An arginine on a loop of the target, phosphoribosylglycinamide formyltransferase from Bacteroidales, pairs with two glutamates of a 63-residue starting minibinder. All structures and outcomes here are computed, and none has been confirmed by experiment.

Target: MKKIAILASGEGTNAERIIRYFSGHATVEVAVVIASRPTARVVERAHILNVPCEIIIPQDFAAGKGLEVLKSFKVDFVVLAGFLSRIPEDILHDYAHKIVNIHPSLLPKFGGKGMYGMHVHEAVLASGEHESGITIQYINEHYDQGDIIFQAKCPVLSDDTVETLAQRVHALEYTYYPQVIERLLSFPS

Starting binder: MMSSKDLELLEYKVSKVIMKEYKKGESKKGLRKLFYKEMKKYNPEKEDYAVLRDFLEEFLFYI

Structure prediction before any mutation:
Amino acid sequence: MKKIAILASGEGTNAERIIRYFSGHATVEVAVVIASRPTARVVERAHILNVPCEIIIPQDFAAGKGLEVLKSFKVDFVVLAGFLSRIPEDILHDYAHKIVNIHPSLLPKFGGKGMYGMHVHEAVLASGEHESGITIQYINEHYDQGDIIFQAKCPVLSDDTVETLAQRVHALEYTYYPQVIERLLSFPS
Amino acid sequence: MMSSKDLELLEYKVSKVIMKEYKKGESKKGLRKLFYKEMKKYNPEKEDYAVLRDFLEEFLFYI
């Protein structure tokens, strides 16, 4: 049984989809959700879905509480799903090559500081790109520069708004992120 | 309490203003004042206000 932690800062819609996908799964278990904000709606989602949830604010994350929680739940793999805090050095060291993230663009395009959520979609629309998508990648201390695991594309339509593009990209996230996590963690039979 | 979609949009609108003034060199104290002004403008319900406040505090911690 491979145990994953899901780290989230906000609504937790990806976290919920991942939890539901692995419910009753033979080889992968969501052991804990870690929320970076006490008001993050992912906290209530985890409670409803009967997954343990820990709230760790940025100060406590930076002080080593995150690694302590990961070890106490015997986490094998760290999944970032709308996690807007920085991963501290102790976690980066102990979970080297075991941290994955999803970014709502076709990296290396539209990555970097401040490029998260709808800010990415605003930048894509302003650029005149005809395609957008998702990138799933490993995380190191240089975030948007980790090894790419998977990408999926969607069109950018001429009448798109930030909201309509966001919805289209969210659909890619919900479809592919759980499947990619499963592939990474599942052994061939 | 707002839907997840509406709250995401409001957080985007507020964060856009905060991040713009930060890039111009605005102080943490000034960014808190700006946040308060935005909250008066949108007047969100108590629970949604708390979500936006937690965004601000996390942002200020990392800058």
């Amino acid at each position: 049984m491979k145990k994953i932690a899901i780290l989230a800062s906000g609504e937790g819609t990806n976290a919920e989809r991942i939890i539901r996908y692995f419910s009753g799964h033979a080889t992968v278990e969501v052991a804990v959700v870690i929320a970076s904000r006490p008001t993050a709606r992912v906290v209530e989602r985890a409670h409803i879905l009967n997954v343990p949830c820990e709230i760790i604010i940025p100060q406590d994350f930076a002080a080593g509480k995150g690694l302590e929680v990961l070890k106490s739940f015997k986490v094998d793999f760290v999944v970032l799903a709308g996690f807007l805090s920085r991963i501290p050095e102790d976690i980066l060291h102990d979970y080297a090559h075991k941290i994955v993230n999803i970014h709502p663009s076709l990296l290396p395009k539209f990555g970097g500081k401040g490029m998260y959520g709808m800010h990415v979609h605003e930048a894509v629309l302003a650029s005149g790109e005809h395609e957008s998508g998702i990138t799933i990648q490993y995380i190191n201390e240089h975030y948007d520069q980790g090894d790419i695991i998977f990408q999926a594309k969607c069109p950018v339509l001429s009448d798109d708004t930030v909201e309509t593009l966001a919805q289209r990209v969210h659909a890619l996230e919900y479809t592919y992120y759980p499947q990619v996590i499963e592939r990474l963690l599942s052994f061939p039979s | 309490m707002m839907s997840s979609k509406d709250l995401e949009l409001l957080e985007y609108k507020v964060s856009k203003v905060i991040m713009k003034e930060y890039k111009k060199g605005e102080s943490k104290k000034g960014l808190r004042k700006l946040f308060y002004k935005e909250m008066k403008k949108y007047n969100p319900e108590k629970e949604d206000y708390a979500v936006l406040r937690d965004f601000l505090e996390e942002f200020l911690f990392y800058i």

That arginine is target R37, and its partners are binder E11 in helix 1 and E58 in helix 3. Helix 1 also lies against target M118, H119 and E122. Residues below belong to the binder unless marked as the target's.

## Candidate 1

The modeled complex suggests that L9->F + K16->R, both in helix 1, leaves binding about unchanged. F9 still contacts target M118 and E163, and R16 preserves the salt bridge to target E122. The starting binder remains the current lead.

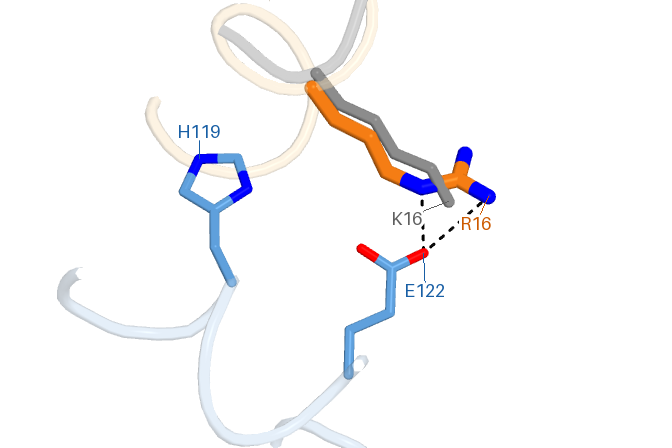
K16->R near target H119 and E122, with the old side chain gray, the new one orange and target residues blue. Here and below, any dashes link polar atoms that lie close in one sampled model; only those that persist from model to model count as bonds in the text.

## Candidate 2

For M2->Q + F61->Y, the binding prediction is strongly unfavorable. The N-terminal loop loses its backbone hydrogen bond to target R41, and S4 its bond to target E11. In helix 3, Y61 still meets target P58 and Q59. Neither mutation can be singled out.

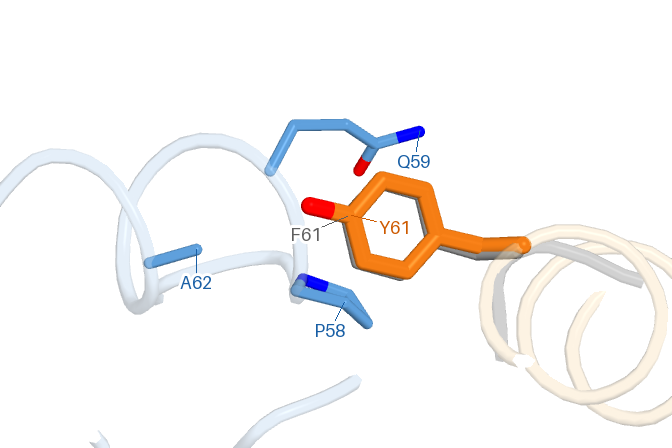
F61->Y beside target P58 and Q59.

## Candidate 3

With L9->F + Y12->F, interaction is predicted to be favored, and this becomes the current lead. F9 keeps the same partners. F12 gives up a hydrogen bond to target E122 but stays against target M118, H119 and E122 and reaches target V162. Since F9 also appeared in a neutral pair, removing the tyrosine hydroxyl is the likelier cause.

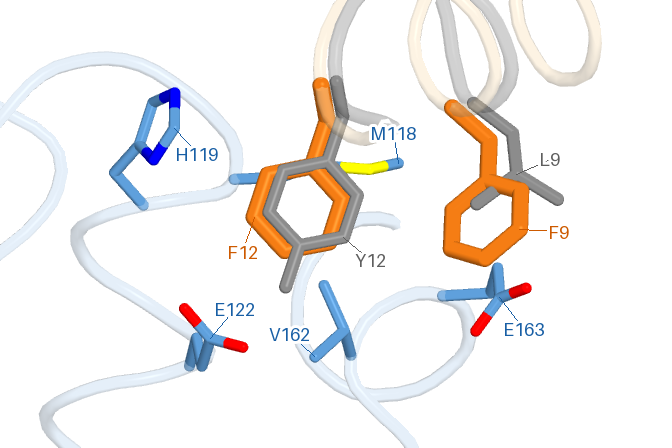
L9->F + Y12->F among target M118, H119, E122, V162 and E163.

## Candidate 4

Computed binding of S3->W + E58->I is far weaker than that of the current lead. W3 rests on target R41, while neighboring S4 loses its hydrogen bonds. Nonpolar I58 cannot reproduce the glutamate's salt bridge to target R37 or its hydrogen bonds to target S36 and S85, a plausible source of the loss.

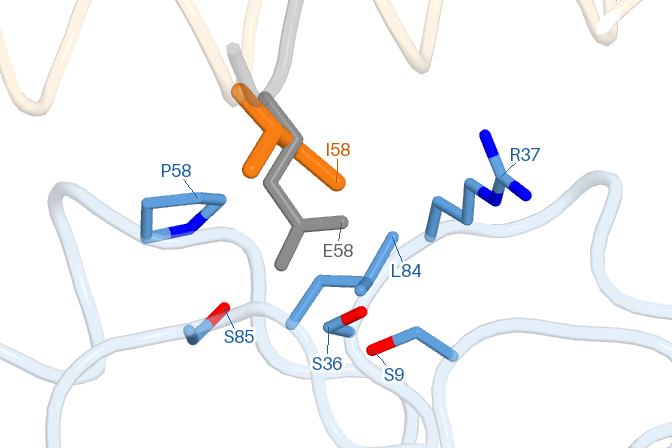
E58->I near target S36, R37, P58 and S85.

## Candidate 5

The expected outcome of E11->Y + A50->T is a large loss of binding. Y11 trades the salt bridge with target R37 for contact with target Y116. In helix 3, T50 touches target T39 but lacks the earlier backbone hydrogen bond. The added packing apparently does not repay the lost polar interactions.

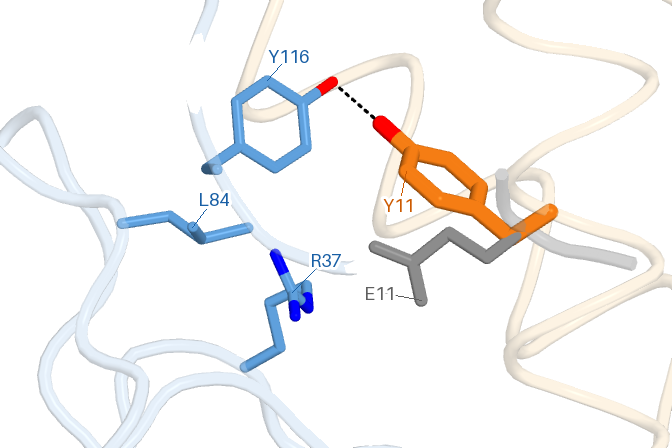
E11->Y with target R37, L84 and Y116.

## Candidate 6

The K5->Q + F12->H variant is predicted to associate less readily than the current lead. Position 5 only grazes target Q167 either way. The smaller, more polar H12 retains target M118 and H119 but loses target E122 and V162, suggesting poorer coverage of this patch.

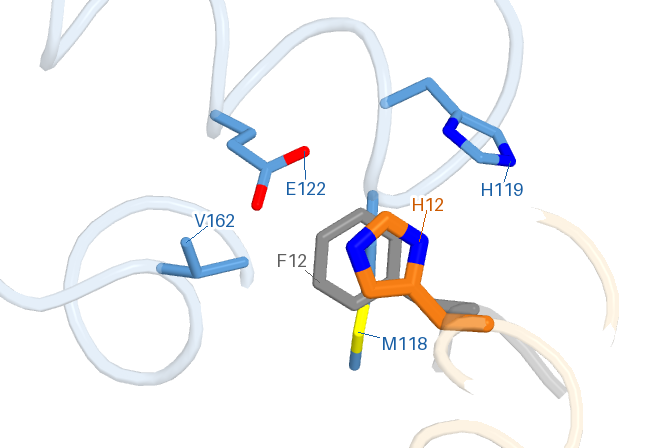
F12->H facing target M118, H119, E122 and V162.

## Candidate 7

Modeling suggests that D6->E + E57->V tightens binding, and both mutations are carried forward. Position 6 in helix 1 has no lasting target contact, and V57 in helix 3 gains only a glancing one with target Q59. Elsewhere, F59 meets target Y116 and the I63 backbone bonds to target K113, while some N-terminal contacts disappear. The benefit may be indirect.

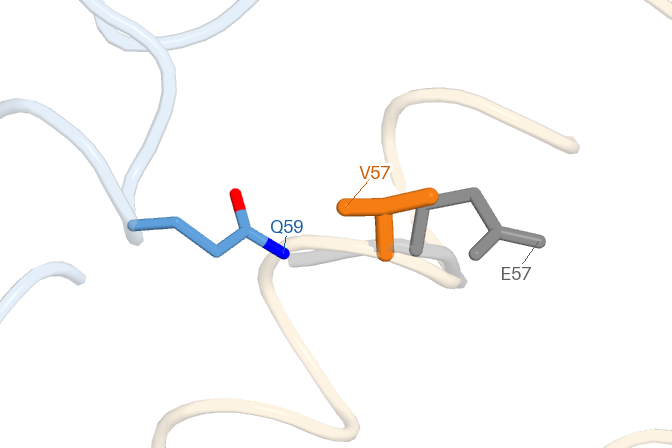
E57->V beside target Q59.

## Candidate 8

For A50->Q + E58->Y, the computed verdict on binding is strongly unfavorable. Q50 loses a faint contact with target T39. Y58 bonds to the backbone of target L84 and S85, but forfeits the salt bridge to target R37 and the bonds to three serine side chains. Together with candidate 4, this points to a need for the carboxylate.

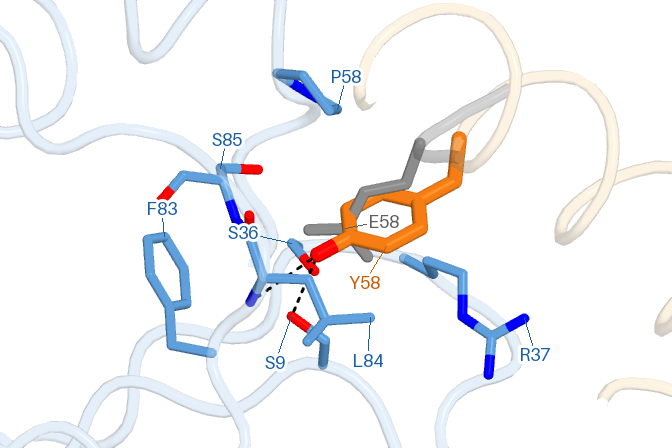
E58->Y among target S9, S36, R37, L84 and S85.

## Candidate 9

With S4->G + F61->A, binding is expected to be essentially unaffected, so the current lead stands. G4 loses the hydrogen bond to target E11, and A61 gives up most of the ring's contact around target P58 and Q59. Both interactions appear dispensable.

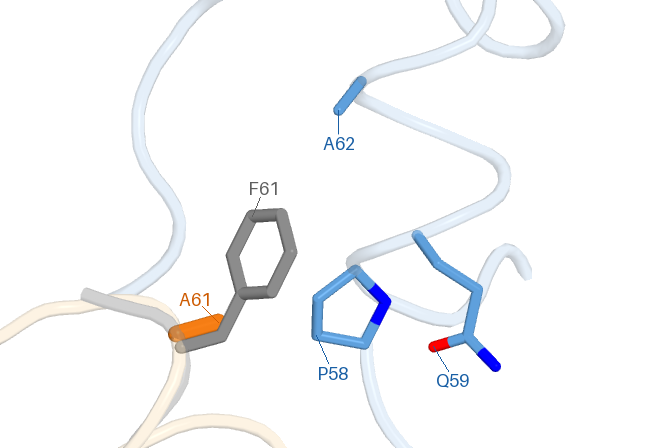
F61->A near target P58, Q59 and A62.

## Candidate 10

Predicted binding of V14->I + M19->L, both in helix 1, is stronger than that of the current lead, which it replaces. Where methionine only brushes target G114, L19 sits against target G114 and H119. Position 14 stays off the interface. Leucine may fit better, although I14 could contribute from within the binder.

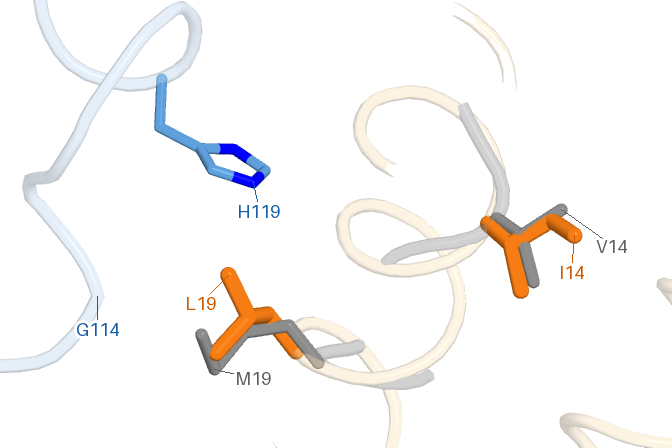
V14->I + M19->L with target G114 and H119.

## Candidate 11

The modeled outcome of F59->L + F61->A is no clear change in binding, and the pair is not kept. L59 loosens the contact with target Y116, and A61 retains target P58 but not Q59. These smaller helix 3 side chains seem tolerated.

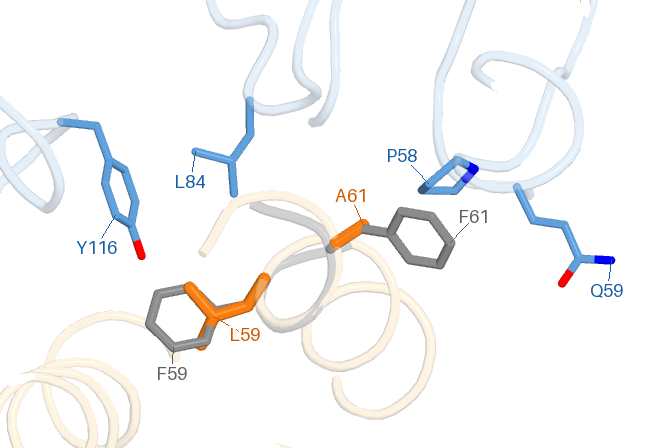
F59->L + F61->A near target P58, Q59, L84 and Y116.

## Candidate 12

The K16->S + D54->N variant is expected to associate less readily than the current lead. Short, uncharged S16 loses the salt bridge to target E122. In helix 3, N54 keeps one hydrogen bond to target T39 but loses the one to its backbone, perhaps because a donor replaces an acceptor oxygen. Either mutation could be responsible.

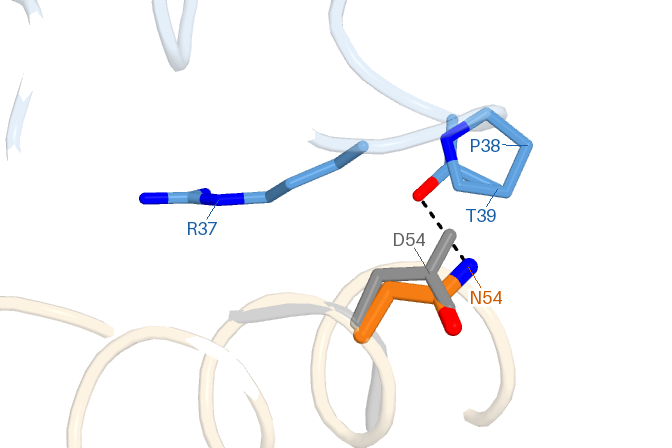
D54->N beside target R37, P38 and T39.

## Candidate 13

The modeled complex suggests that F59->L + I63->L leaves binding much the same, and the current lead stays. L59 again only skims target L84 and Y116, while C-terminal L63 firms a marginal contact with target K113 into a backbone hydrogen bond. The effects may be small or may cancel.

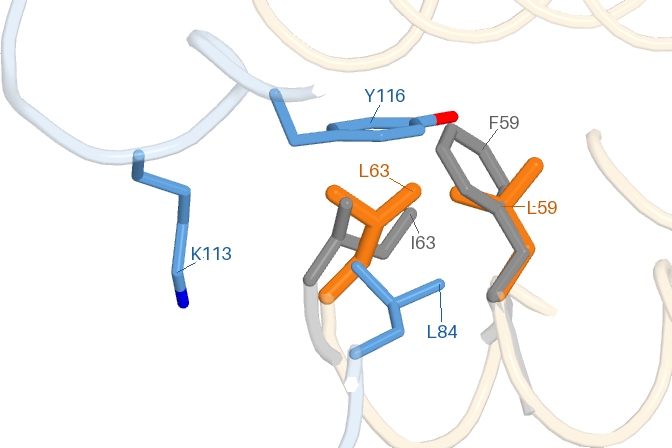
F59->L + I63->L with target L84, K113 and Y116.

## Candidate 14

For F59->V + F61->H, the binding prediction is strongly unfavorable. V59 withdraws from target Y116 much as leucine does, and H61 keeps target P58 and Q59, so the contacts do not explain the drop. Valine's low helix propensity or histidine's polarity may play a part.

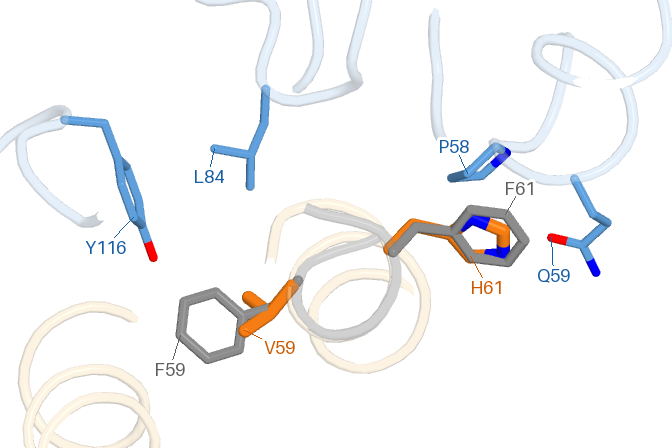
F59->V + F61->H near target P58, Q59, L84 and Y116.

## Candidate 15

With D48->E + A50->K, interaction is predicted to be about unaffected, and neither mutation is retained. Before and after, position 48 has no stable target partner and position 50 only grazes target T39, consistent with a peripheral role for both.

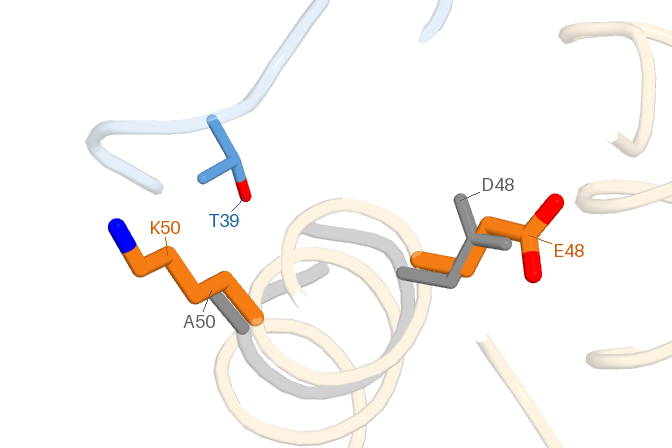
D48->E + A50->K near target T39.

## Candidate 16

Computed binding of F12->D + Y22->Q is far weaker than that of the current lead. D12 contacts only target M118, and nearby F9, K16 and L19 each lose packing. Q22 sheds a faint contact with target K113. Replacing a ring with a negative charge near target E122 is the likelier cause.

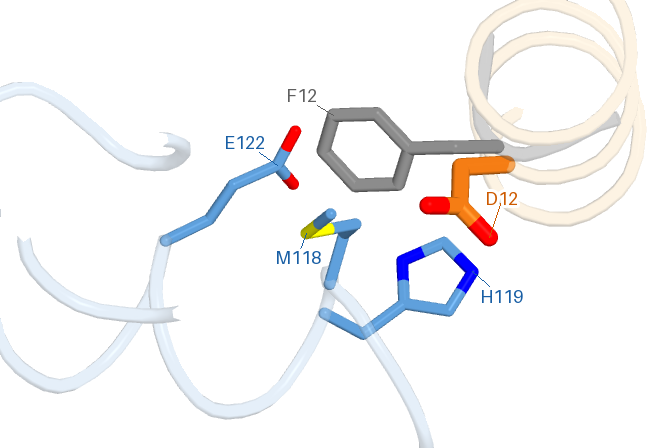
F12->D facing target M118, H119 and E122.

## Final design

The best design is candidate 10, which carries D6->E + L9->F + Y12->F + V14->I + M19->L + E57->V. Its interface is confidently modeled, and its predicted binding is far better than that of the start.

Final binder: MMSSKELEFLEFKISKVILKEYKKGESKKGLRKLFYKEMKKYNPEKEDYAVLRDFLVEFLFYI

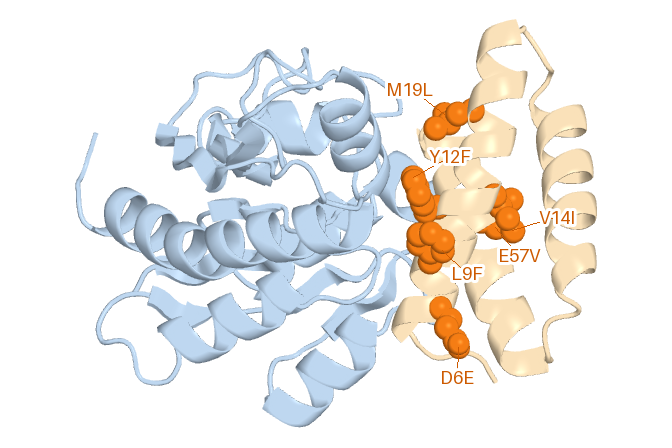
The final complex, with the target pale blue, the binder pale orange and side chains that differ from the start as orange spheres.

The predictions favor acidic side chains around target R37: E11 and E58 for salt bridges, with E58 also bonding to target S9, S36 and S85, and D54 bonding to target T39. Along target G114, M118 and H119 they favor hydrophobic F9, F12 and L19, supported by S15 bonding to target H119 and a positive charge at position 16 facing target E122. Position 59 accepts phenylalanine or leucine, and position 61 phenylalanine or alanine.

Because the mutations come in pairs, individual preferences remain inferences. The predictions argue against replacing the three acids with neutral side chains, putting histidine or aspartate at position 12, or removing the charge at 16. More tentatively, they disfavor valine at 59 and polar rings at 61.